The target is NADH dehydrogenase [ubiquinone] 1 alpha subcomplex subunit 2, an accessory subunit of mitochondrial complex I. Its site combines a helical surface rich in charged residues with a neighboring strand and loops.

Target sequence: MAAAVVRGLGSALAKNLREIRIHVCQTSAASKGTRDFVEQHYVDLKRANADFPILVRECSGVEARLWARYDLGKERSVSLDNMSVDQVAQSLHTLVQAKP

Starting antibody Fv: VH: QVQLVQSGAEVKKPGASVKVSCKASGYDSSIFTISWVRQAPGQGIEWMGWITLKSGLTNYAQKVQGRVTMTTDRSTSTAYMDLRSLRSDDTAVYYCARSFRFKRGGGITPSSIQVWGQGTTVTVSS VL: DVVMTQSPLSLPVTLGQPASISCRSSQSLLDSDGDTRLNWFQQRPGQSPRRLIYKVSIRSSGVPDRFSGSGSGTDFTLKISRVEAEDVGFYYCMQNLQEPYTFGGGTKVEIK

The predicted pose of the binder on its target:
Amino acid sequence: MAAAVVRGLGSALAKNLREIRIHVCQTSAASKGTRDFVEQHYVDLKRANADFPILVRECSGVEARLWARYDLGKERSVSLDNMSVDQVAQSLHTLVQAKP
Amino acid sequence: QVQLVQSGAEVKKPGASVKVSCKASGYDSSIFTISWVRQAPGQGIEWMGWITLKSGLTNYAQKVQGRVTMTTDRSTSTAYMDLRSLRSDDTAVYYCARSFRFKRGGGITPSSIQVWGQGTTVTVSS
Amino acid sequence: DVVMTQSPLSLPVTLGQPASISCRSSQSLLDSDGDTRLNWFQQRPGQSPRRLIYKVSIRSSGVPDRFSGSGSGTDFTLKISRVEAEDVGFYYCMQNLQEPYTFGGGTKVEIK
């Protein structure tokens, strides 16, 4: 459940990460799960991580994609295309736990 | 900060104007909007319109069209609602609320009115 | 404009008993993504409204599971499975399918 994943992350985003960016198409079916994730869970994430940058960028035709920036300028990303809300939440959890 | 903080209560005479502020830190993306609603004493809730914090794009409800102007100040992350030519039936509590809006060429723009300001009481009386 | 009609206007309830509020829209609230754009708000005395339910049945964060939403097309229901004293106040449905966004007239929930 995406809600349980988001609750489990709590205030821990800044522990490993310096920034999250979510790229999303405003209209495509492929981005629907990502749009729904933002609508359903952005507020809870931001409340728990008030000083942490969570950037949402919409572009027509863009692949839905989650970017994470770590220490030393290192970045990772994962495609969110055609993912459900639960799969998007799990992808975020995976990036938070990564050690690039 | 996800909380919305509104300006204090106002007492106005008919024919005057009122400007209510709503500080909305953290809403600088194109998908974030501030909606304005009002609630007259003992009455239901009426939507007045929305404004995007980043670009200042607006859409007003027909009932207030011509009397309302919504603006933003990006440097302070503050939205404003200016209602002119006040009448006694404009007496209400005015709320700002955070909404999400995805731009699109013909589809749905979800408006997630999840976070509300504390309200601003505006009283219009002679 | 989409007209939202709530019933009942006043709902006296006994603590611990279920409560049910109806909302009807003048047109379907189904959007092109397959979501139905119907929301429920609670307003406790002296407070700002808060969102309880969106997309018919999805509870907002922090809303107790005794609140549930159901319905389709033009007919929607908010249920409280076991009313508590803190549930006193007004309840509003709202459509966000098309502008102007419109609210139902409200239902006052009060303890008998």
């Amino acid at each position: 459940m995406a809600a349980a994943v988001v609750r489990g992350l709590g205030s821990a985003l800044a522990k490993n990460l310096r920034e999250i960016r979510i790229h999303v198409c405003q209209t495509s079916a492929a981005s629907k799960g990502t749009r729904d994730f933002v609508e359903q869970h952005y507020v809870d994430l931001k409340r728990a991580n008030a000083d942490f940058p969570i950037l949402v960028r919409e572009c027509s035709g863009v692949e839905a994609r989650l970017w994470a920036r770590y220490d030393l300028g290192k970045e990772r990303s994962v495609s969110l295309d055609n993912m459900s809300v639960d799969q998007v939440a799990q992808s975020l959890h995976t990036l938070v736990q990564a050690k690039p | 900060q996800v909380q919305l903080v509104q300006s204090g209560a106002e007492v106005k005479k008919p024919g005057a104007s009122v400007k209510v502020s709503c500080k909305a830190s953290g809403y600088d993306s194109s998908i974030f909007t501030i909606s304005w609603v009002r609630q007259a004493p003992g009455q239901g809730i009426e939507w007045m319109g929305w404004i995007t914090l980043k670009s200042g794009l607006t859409n007003y409800a027909q009932k207030v069209q011509g009397r309302v102007t919504m603006t933003t100040d990006r440097s302070t992350s503050t939205a404003y609602m200016d209602l002119r030519s006040l009448r006694s039936d404009d007496t209400a509590v005015y709320y700002c609320a955070r909404s999400f809006r995805f731009k699109r060429g013909g589809g749905i723009t979800p408006s997630s009115i999840q976070v509300w300001g504390q309200g601003t009481t505006v009283t219009v009386s002679s | 404009d989409v007209v939202m009609t709530q019933s009942p206007l006043s709902l006296p309830v006994t603590l611990g008993q279920p409560a049910s509020i109806s909302c009807r829209s003048s047109q379907s609230l189904l959007d092109s993504d397959g979501d139905t754009r119907l929301n429920w708000f609670q307003q406790r005395p002296g407070q700002s409204p808060r969102r309880l339910i969106y997309k018919v049945s999805i509870r907002s964060s922090g809303v107790p599971d005794r609140f549930s939403g159901s319905g389709s097309g033009t007919d929607f229901t908010l249920k409280i499975s076991r009313v508590e004293a803190e549930d006193v106040g007004f309840y509003y449905c709202m459509q966000n399918l098309q502008e102007p966004y419109t609210f139902g007239g409200g239902t006052k929930v009060e303890i008998k």

Binder residues are always labelled HC (heavy chain) or LC (light chain), and unlabelled residues are the target's. Numbering is sequential along each chain. Structures and binding outcomes alike are model predictions, not measurements. Each mutant is made from and compared with the template, the best design so far.

Q: HC Arg104 grazes Gln26 and Thr27, while LC Lys55, near Lys32, forms salt bridges with Asp36 and Glu39. What follows from HC Arg104 to Ser and LC Lys55 to Leu?

A: The mutant comes out far behind in the prediction. No reliable pose emerges, so new contacts are unknown. Removing a positive charge from between two acids is a plausible cause, though neither mutation is tested alone.

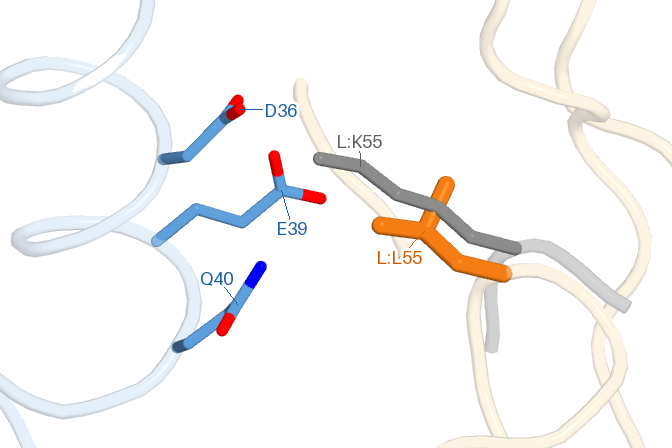
LC Lys55 to Leu near Asp36, Glu39 and Gln40, with the old side chain gray, the new one orange and target residues blue. Here and below, any dashes link polar atoms that lie close in one sampled model; a bond that most other predictions lack is treated as absent in the text.

Q: HC Gly105 has no steady contact, and LC Tyr54 rests against Gln40. How do HC Gly105 to Ser and LC Tyr54 to Trp fare?

A: Predicted binding is about the same. The serine brushes Thr27 and the larger ring covers Glu39 and Gln40, but LC Lys55 loses its bridge to Glu39, perhaps cancelling the gain.

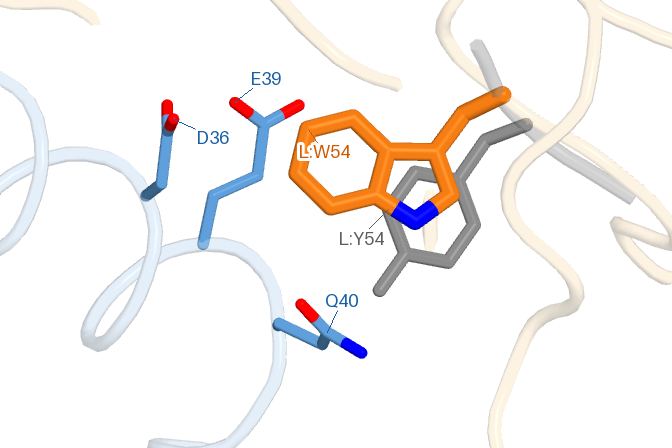
LC Tyr54 to Trp beside Asp36, Glu39 and Gln40.

Q: HC Phe102 lies against Arg35 and Val38, and HC Gln114 skims Glu39 and Val43. What about HC Phe102 to Leu with HC Gln114 to His?

A: Expected affinity hardly moves. Leucine only grazes Arg35 and Glu58, while histidine settles onto Val43. The aromatic ring at HC 102 appears dispensable.

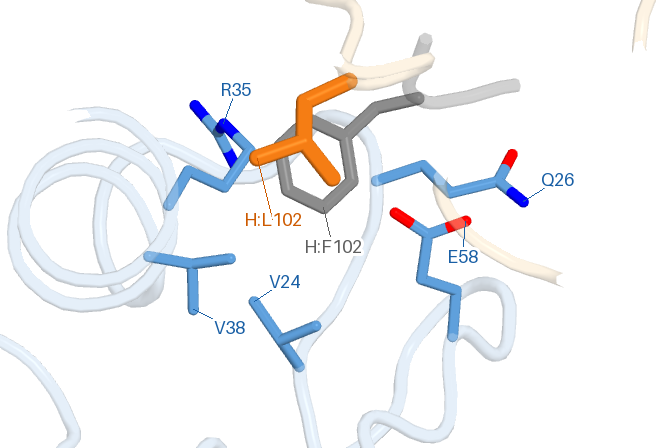
HC Phe102 to Leu near Arg35, Val38 and Glu58.

Q: HC Ser111 to Thr and HC Ile113 to Pro replace residues with no steady target contact. Does that matter?

A: The pair is predicted to boost binding, and this mutant becomes the template. Threonine meets Glu39, while HC Tyr27 gains contact with Lys46 and HC Lys103 with Gln26. Proline stays off the target but may stiffen CDR-H3, the third heavy-chain binding loop. Either mutation could be responsible.

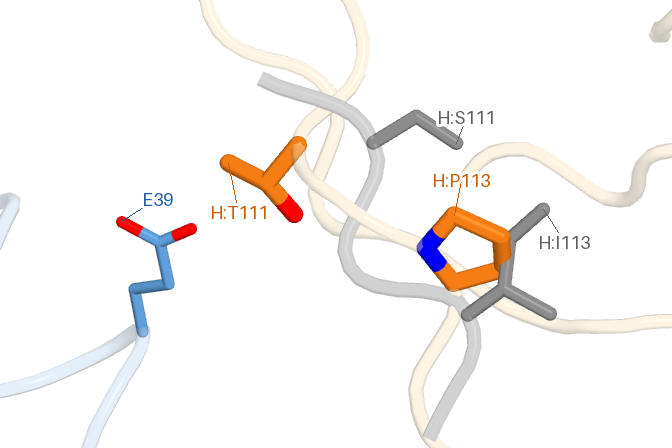
HC Ser111 to Thr and HC Ile113 to Pro, with Glu39.

Q: HC Lys103 leans on Gln26, and LC Leu97 has no lasting contact. What do HC Lys103 to Arg and LC Leu97 to Val do?

A: The mutant comes out level in the prediction. Arginine barely reaches Gln26 and valine remains off the target. Both preserve side-chain character, which may explain the tolerance.

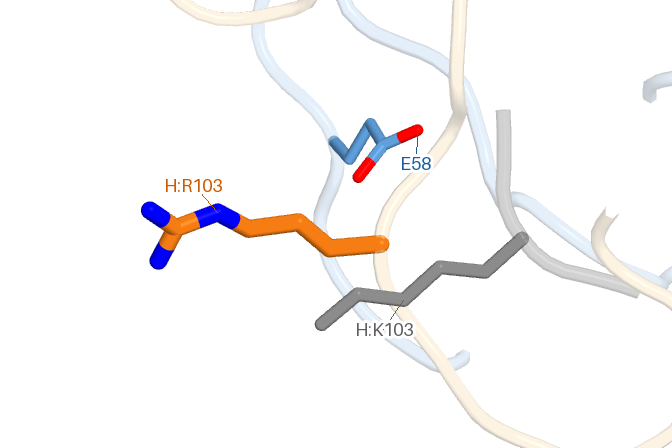
HC Lys103 to Arg near Glu58, with the old binder overlaid on the new pose.

Q: HC Tyr27 touches Tyr42 and Lys46, LC Asp35 pairs with Lys32, and LC Lys55 with Asp36 and Glu39. What happens with HC Tyr27 to Phe, LC Asp35 to Asn and LC Lys55 to Phe?

A: This is expected to be a weaker binder. The pose shifts: HC Phe27 disengages, LC Asn35 grazes Asp36 and LC Phe55 lies against Glu39. Neutral side chains cannot replace the salt bridges, a likely cost shared with the first mutant.

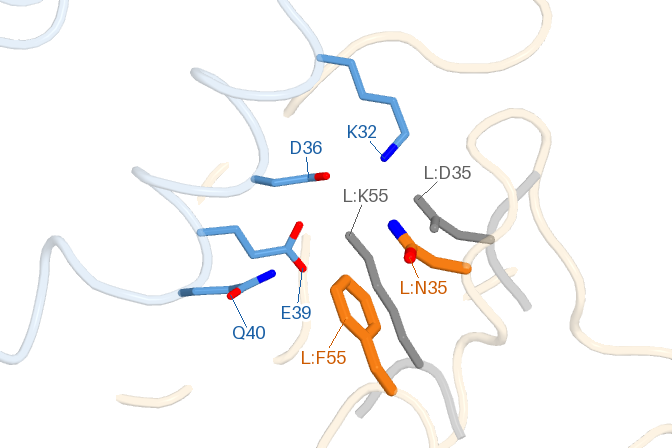
LC Lys55 to Phe and LC Asp35 to Asn near Lys32, Asp36 and Glu39.

Q: HC Asp28 skims Tyr42 and the strand from Ile54 to Val56, HC Ile31 sits on Val56, and LC Ile58 brushes Gln40. How do HC Asp28 to Thr, HC Ile31 to Met and LC Ile58 to Asn fare?

A: Together they are predicted to destabilize the complex. Methionine reaches Val56 and Glu58, but the other two lose touch, and HC Tyr27 leaves Lys46 while HC Phe100 leaves Glu39. Scattered losses may outweigh the longer reach.

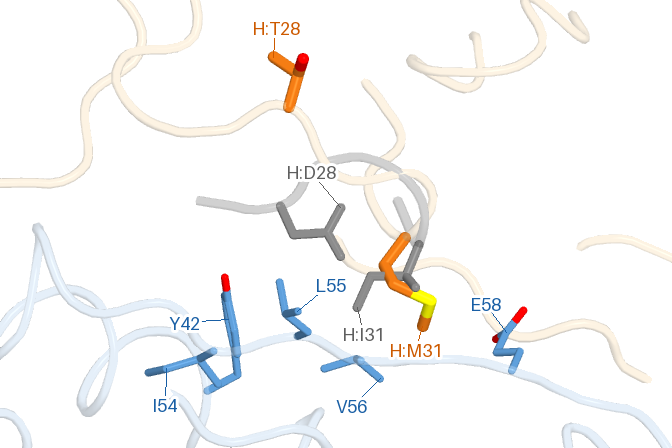
HC Ile31 to Met and HC Asp28 to Thr near Tyr42, Val56 and Glu58.

Q: HC Ser112 grazes Glu39, and LC Tyr54 covers Glu39 and Gln40. What comes of HC Ser112 to Lys with LC Tyr54 to His?

A: They are expected to reduce affinity sharply. Lysine bridges to Glu39, and histidine keeps only Gln40. Salt bridges vanish from LC Lys55 to Glu39, LC Asp33 to Arg35 and HC Arg101 to Glu58, suggesting that the new charge pair comes at the expense of an existing network.

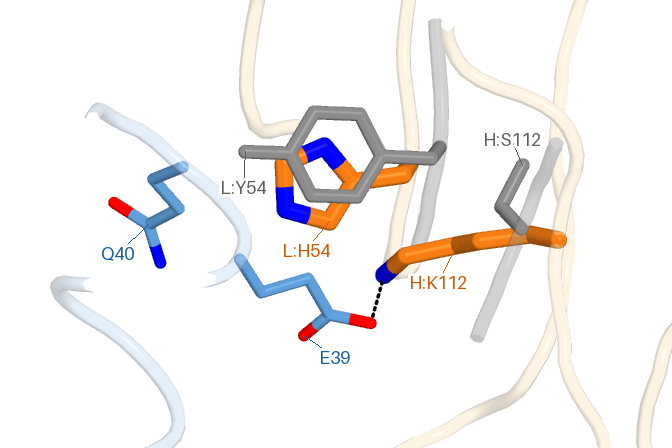
LC Tyr54 to His and HC Ser112 to Lys beside Glu39 and Gln40.

Q: HC Asp28 skims Tyr42 and the strand, LC Tyr54 covers Glu39 and Gln40, and LC Ser61 hydrogen-bonds to Asp44. What about HC Asp28 to Ile, LC Tyr54 to Lys and LC Ser61 to Tyr?

A: Predicted binding holds steady. In a shifted pose, isoleucine disengages, lysine keeps the packing and bridges to Glu39, and tyrosine meets Arg7 and Asp44. These gains may offset losses such as HC Arg101's bridge to Glu58.

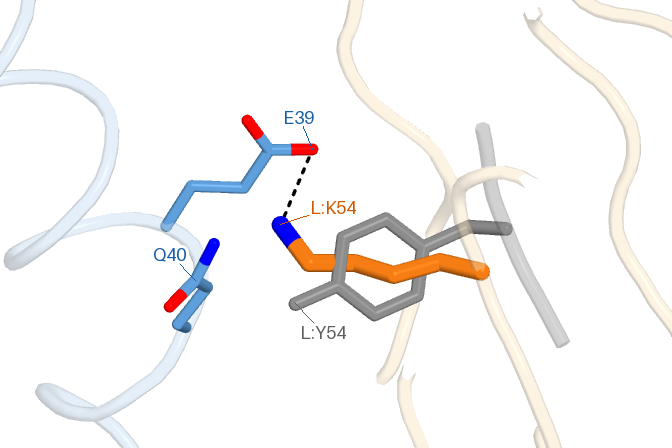
LC Tyr54 to Lys beside Glu39 and Gln40.

Q: HC Thr111 touches Glu39, while LC Asp33 lies against Lys32 and pairs with Arg35. What follows from HC Thr111 to Ile and LC Asp33 to Gly?

A: A much weaker binder is expected. Isoleucine loses Glu39, glycine scarcely reaches Lys32, and HC Arg101 parts from Glu58. Glycine offers neither charge nor side-chain surface, though losses at both positions could contribute.

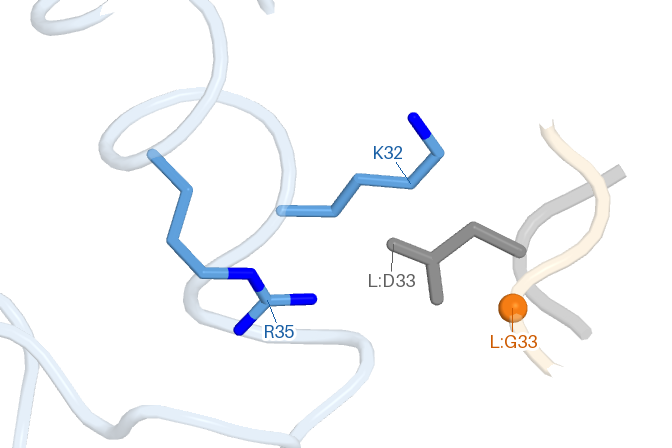
LC Asp33 to Gly near Lys32 and Arg35.

Q: HC Tyr27 rests on Tyr42 and Lys46, and LC Ser61 hydrogen-bonds to Asp44. How do HC Tyr27 to Leu and LC Ser61 to Ala fare?

A: The mutant comes out behind in the prediction. Leucine makes no steady contact here, and alanine touches Asp44 without a hydroxyl to bond to it. Either loss might account for the decline.

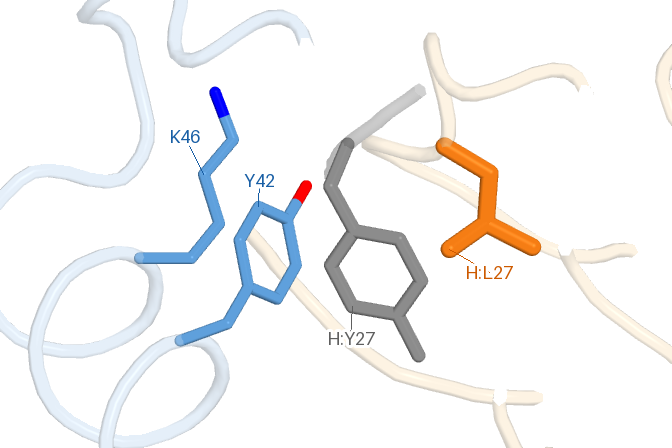
HC Tyr27 to Leu near Tyr42 and Lys46.

Q: HC Arg98 grazes Val43, and HC Phe102 contacts Arg35, Val38 and Glu58. What do HC Arg98 to Thr and HC Phe102 to Arg do?

A: They are predicted to stabilize the complex, and both enter the template. Threonine stays clear of the target, while arginine hydrogen-bonds to the backbone of Arg35. HC Val2 gains contact with Val43 and bonds through its own backbone to Arg47. These polar links may outweigh HC Arg101's lost bridge to Glu58.

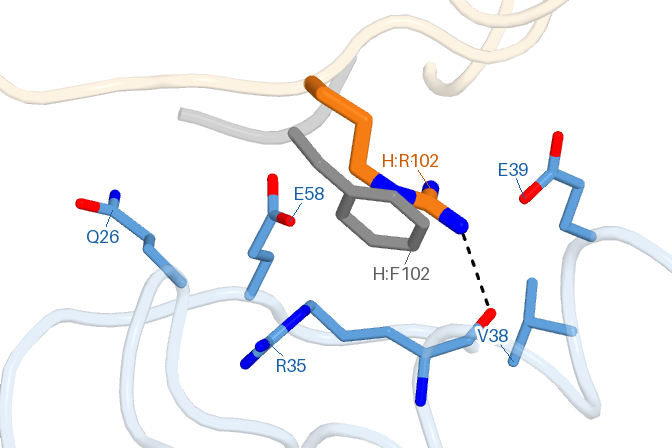
HC Phe102 to Arg among Arg35, Val38, Glu39 and Glu58.

Q: HC Phe100 nestles against Val38, Glu39 and Tyr42, and LC Asp33 engages Lys32 and Arg35. What happens with HC Phe100 to Tyr and LC Asp33 to Thr?

A: The pair is predicted to diminish binding greatly. Tyrosine hydrogen-bonds to Glu58 and reaches Arg35 but leaves Tyr42. Threonine only brushes Lys32, and HC Arg102 loses its backbone bond to Arg35. New salt bridges elsewhere apparently cannot compensate for the disturbed fit.

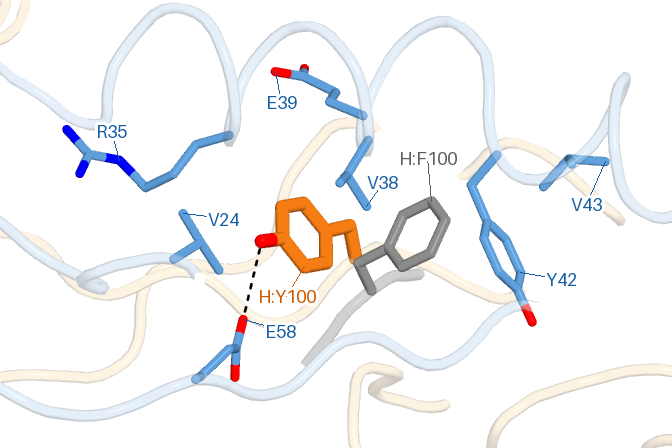
HC Phe100 to Tyr among Arg35, Val38, Glu39, Tyr42 and Glu58.

Q: HC Phe32 touches Tyr42, and HC Gln114 touches Val43. What about HC Phe32 to Lys with HC Gln114 to Ile?

A: In the prediction, this mutant comes out far behind. Isoleucine keeps Val43, but lysine loses Tyr42, and Arg35 loses its bonds to HC Arg102 and LC Asp33. A charge may be poorly suited to this aromatic neighborhood.

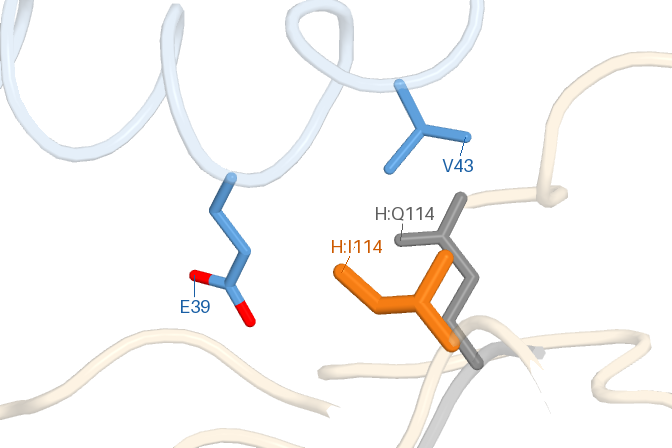
HC Gln114 to Ile beside Glu39 and Val43.

Q: HC Lys103 touches Gln26 and bonds through its backbone to Glu58, while HC Ser112 grazes Glu39. What comes of HC Lys103 to Tyr and HC Ser112 to Lys?

A: They are predicted to destabilize the complex severely. Tyrosine covers Gln26 and Thr27 without the backbone bond, lysine bridges to Glu39, and HC Arg102 loses its bond to Arg35. Both mutants carrying HC Lys112 fare badly, which implicates it without isolating it.

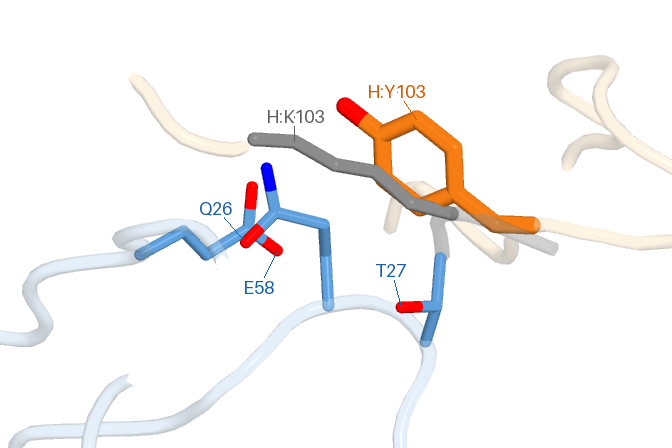
HC Lys103 to Tyr near Gln26, Thr27 and Glu58, with the old binder overlaid on the new pose.

Q: HC Tyr27 touches Lys46, HC Phe32 touches Tyr42, and HC Arg104 sits near the like-charged Arg35. What follows from HC Tyr27 to Leu, HC Phe32 to Leu and HC Arg104 to Leu?

A: The trio is expected to enhance affinity and joins the template. HC Leu27 now contacts Tyr42 and Lys46, the other leucines make no steady contact, and HC Arg101 regains Glu58. Relief of charge repulsion may help. HC Leu27 was disengaged in an earlier mutant, so its fit seems to depend on its surroundings.

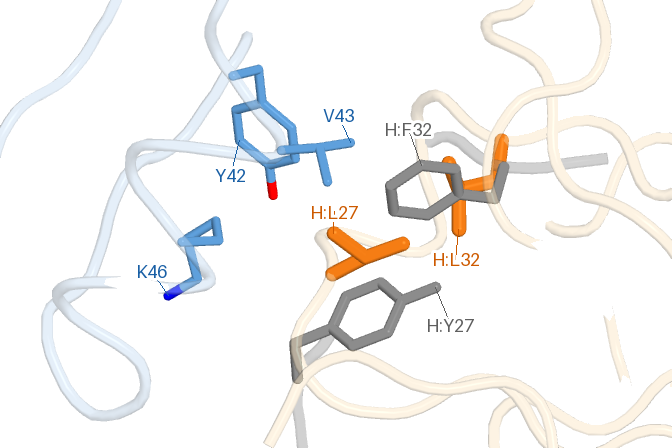
HC Tyr27 to Leu and HC Phe32 to Leu near Tyr42, Val43 and Lys46.

Q: HC Arg101 pairs with Glu58, while LC Asp33 lies against Lys32 and pairs with Arg35. How do HC Arg101 to Ser and LC Asp33 to Tyr fare?

A: Expected affinity is essentially unchanged. Both salt bridges go, with serine just grazing Glu58. Tyrosine keeps the packing against Lys32 that glycine and threonine lost, suggesting that contact matters more than charge at LC 33.

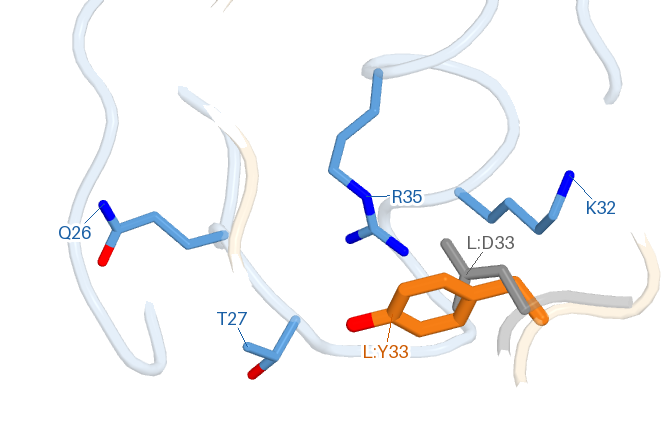
LC Asp33 to Tyr near Lys32 and Arg35.

Q: HC Ile31 rests on Tyr42 and Val56, HC Arg101 pairs with Glu58, and LC Ser61 bonds to Asp44. What do HC Ile31 to His, HC Arg101 to Trp and LC Ser61 to Met do?

A: They are predicted to diminish binding. Histidine adds Glu58 contact and a bond to the backbone of Val56, tryptophan skims Glu58, and methionine meets Val6, Arg7 and Asp44. The lost salt bridge and hydrogen bond were each dispensable before, so the contacts leave this result unexplained.

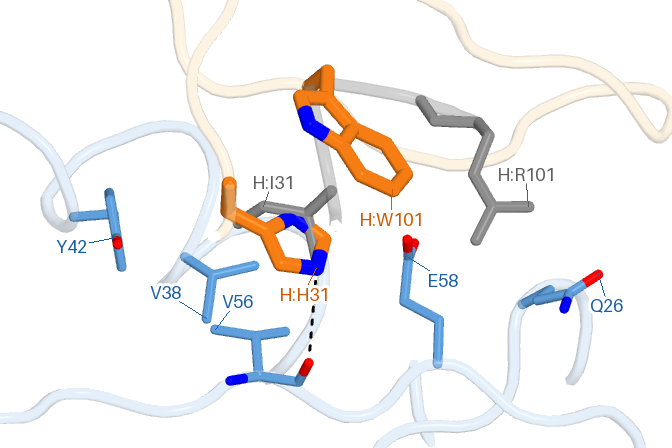
HC Ile31 to His and HC Arg101 to Trp near Tyr42, Val56 and Glu58.

The best design is the triple-leucine mutant, expected to be a far stronger binder than the start. It carries HC Tyr27 to Leu, HC Phe32 to Leu, HC Arg98 to Thr, HC Phe102 to Arg, HC Arg104 to Leu, HC Ser111 to Thr and HC Ile113 to Pro.

Final sequence: VH: QVQLVQSGAEVKKPGASVKVSCKASGLDSSILTISWVRQAPGQGIEWMGWITLKSGLTNYAQKVQGRVTMTTDRSTSTAYMDLRSLRSDDTAVYYCATSFRRKLGGGITPTSPQVWGQGTTVTVSS VL: DVVMTQSPLSLPVTLGQPASISCRSSQSLLDSDGDTRLNWFQQRPGQSPRRLIYKVSIRSSGVPDRFSGSGSGTDFTLKISRVEAEDVGFYYCMQNLQEPYTFGGGTKVEIK

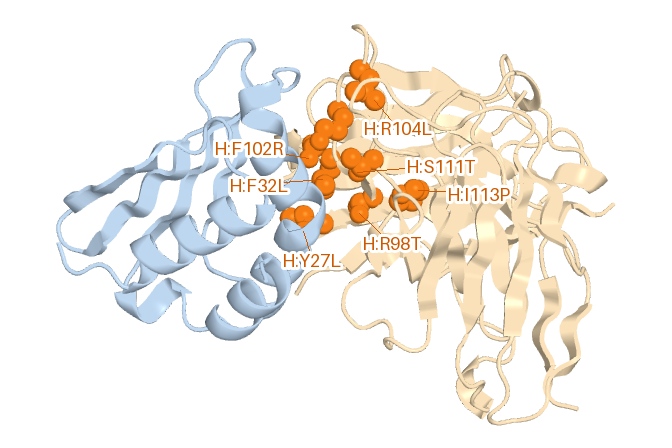
The final complex, with the target pale blue, the binder pale orange and side chains that differ from the start as orange spheres.

The predictions favor nonpolar packing around Tyr42, supplied by HC Leu27, HC Ile31 and HC Phe100, which also reach Lys46, Val56 and Val38 respectively. Around this center they favor polar partners: HC Arg102 for Glu58 and the backbone of Arg35, HC Thr111 for Glu39, and HC Asp28 for the backbone of Val56.

On the light chain, they favor complementary charges, with LC Lys55 facing Asp36 and Glu39 and LC Asp35 facing Lys32. They also favor side chains that cover Lys32 from LC 33 and both Glu39 and Gln40 from LC 54, while LC Ser61 suits Asp44.

They disfavor mutants with lysine at HC 32 or HC 112, tyrosine at HC 100, nonpolar residues at LC 55, or glycine or threonine at LC 33. Because the mutations come in groups, each preference remains an inference.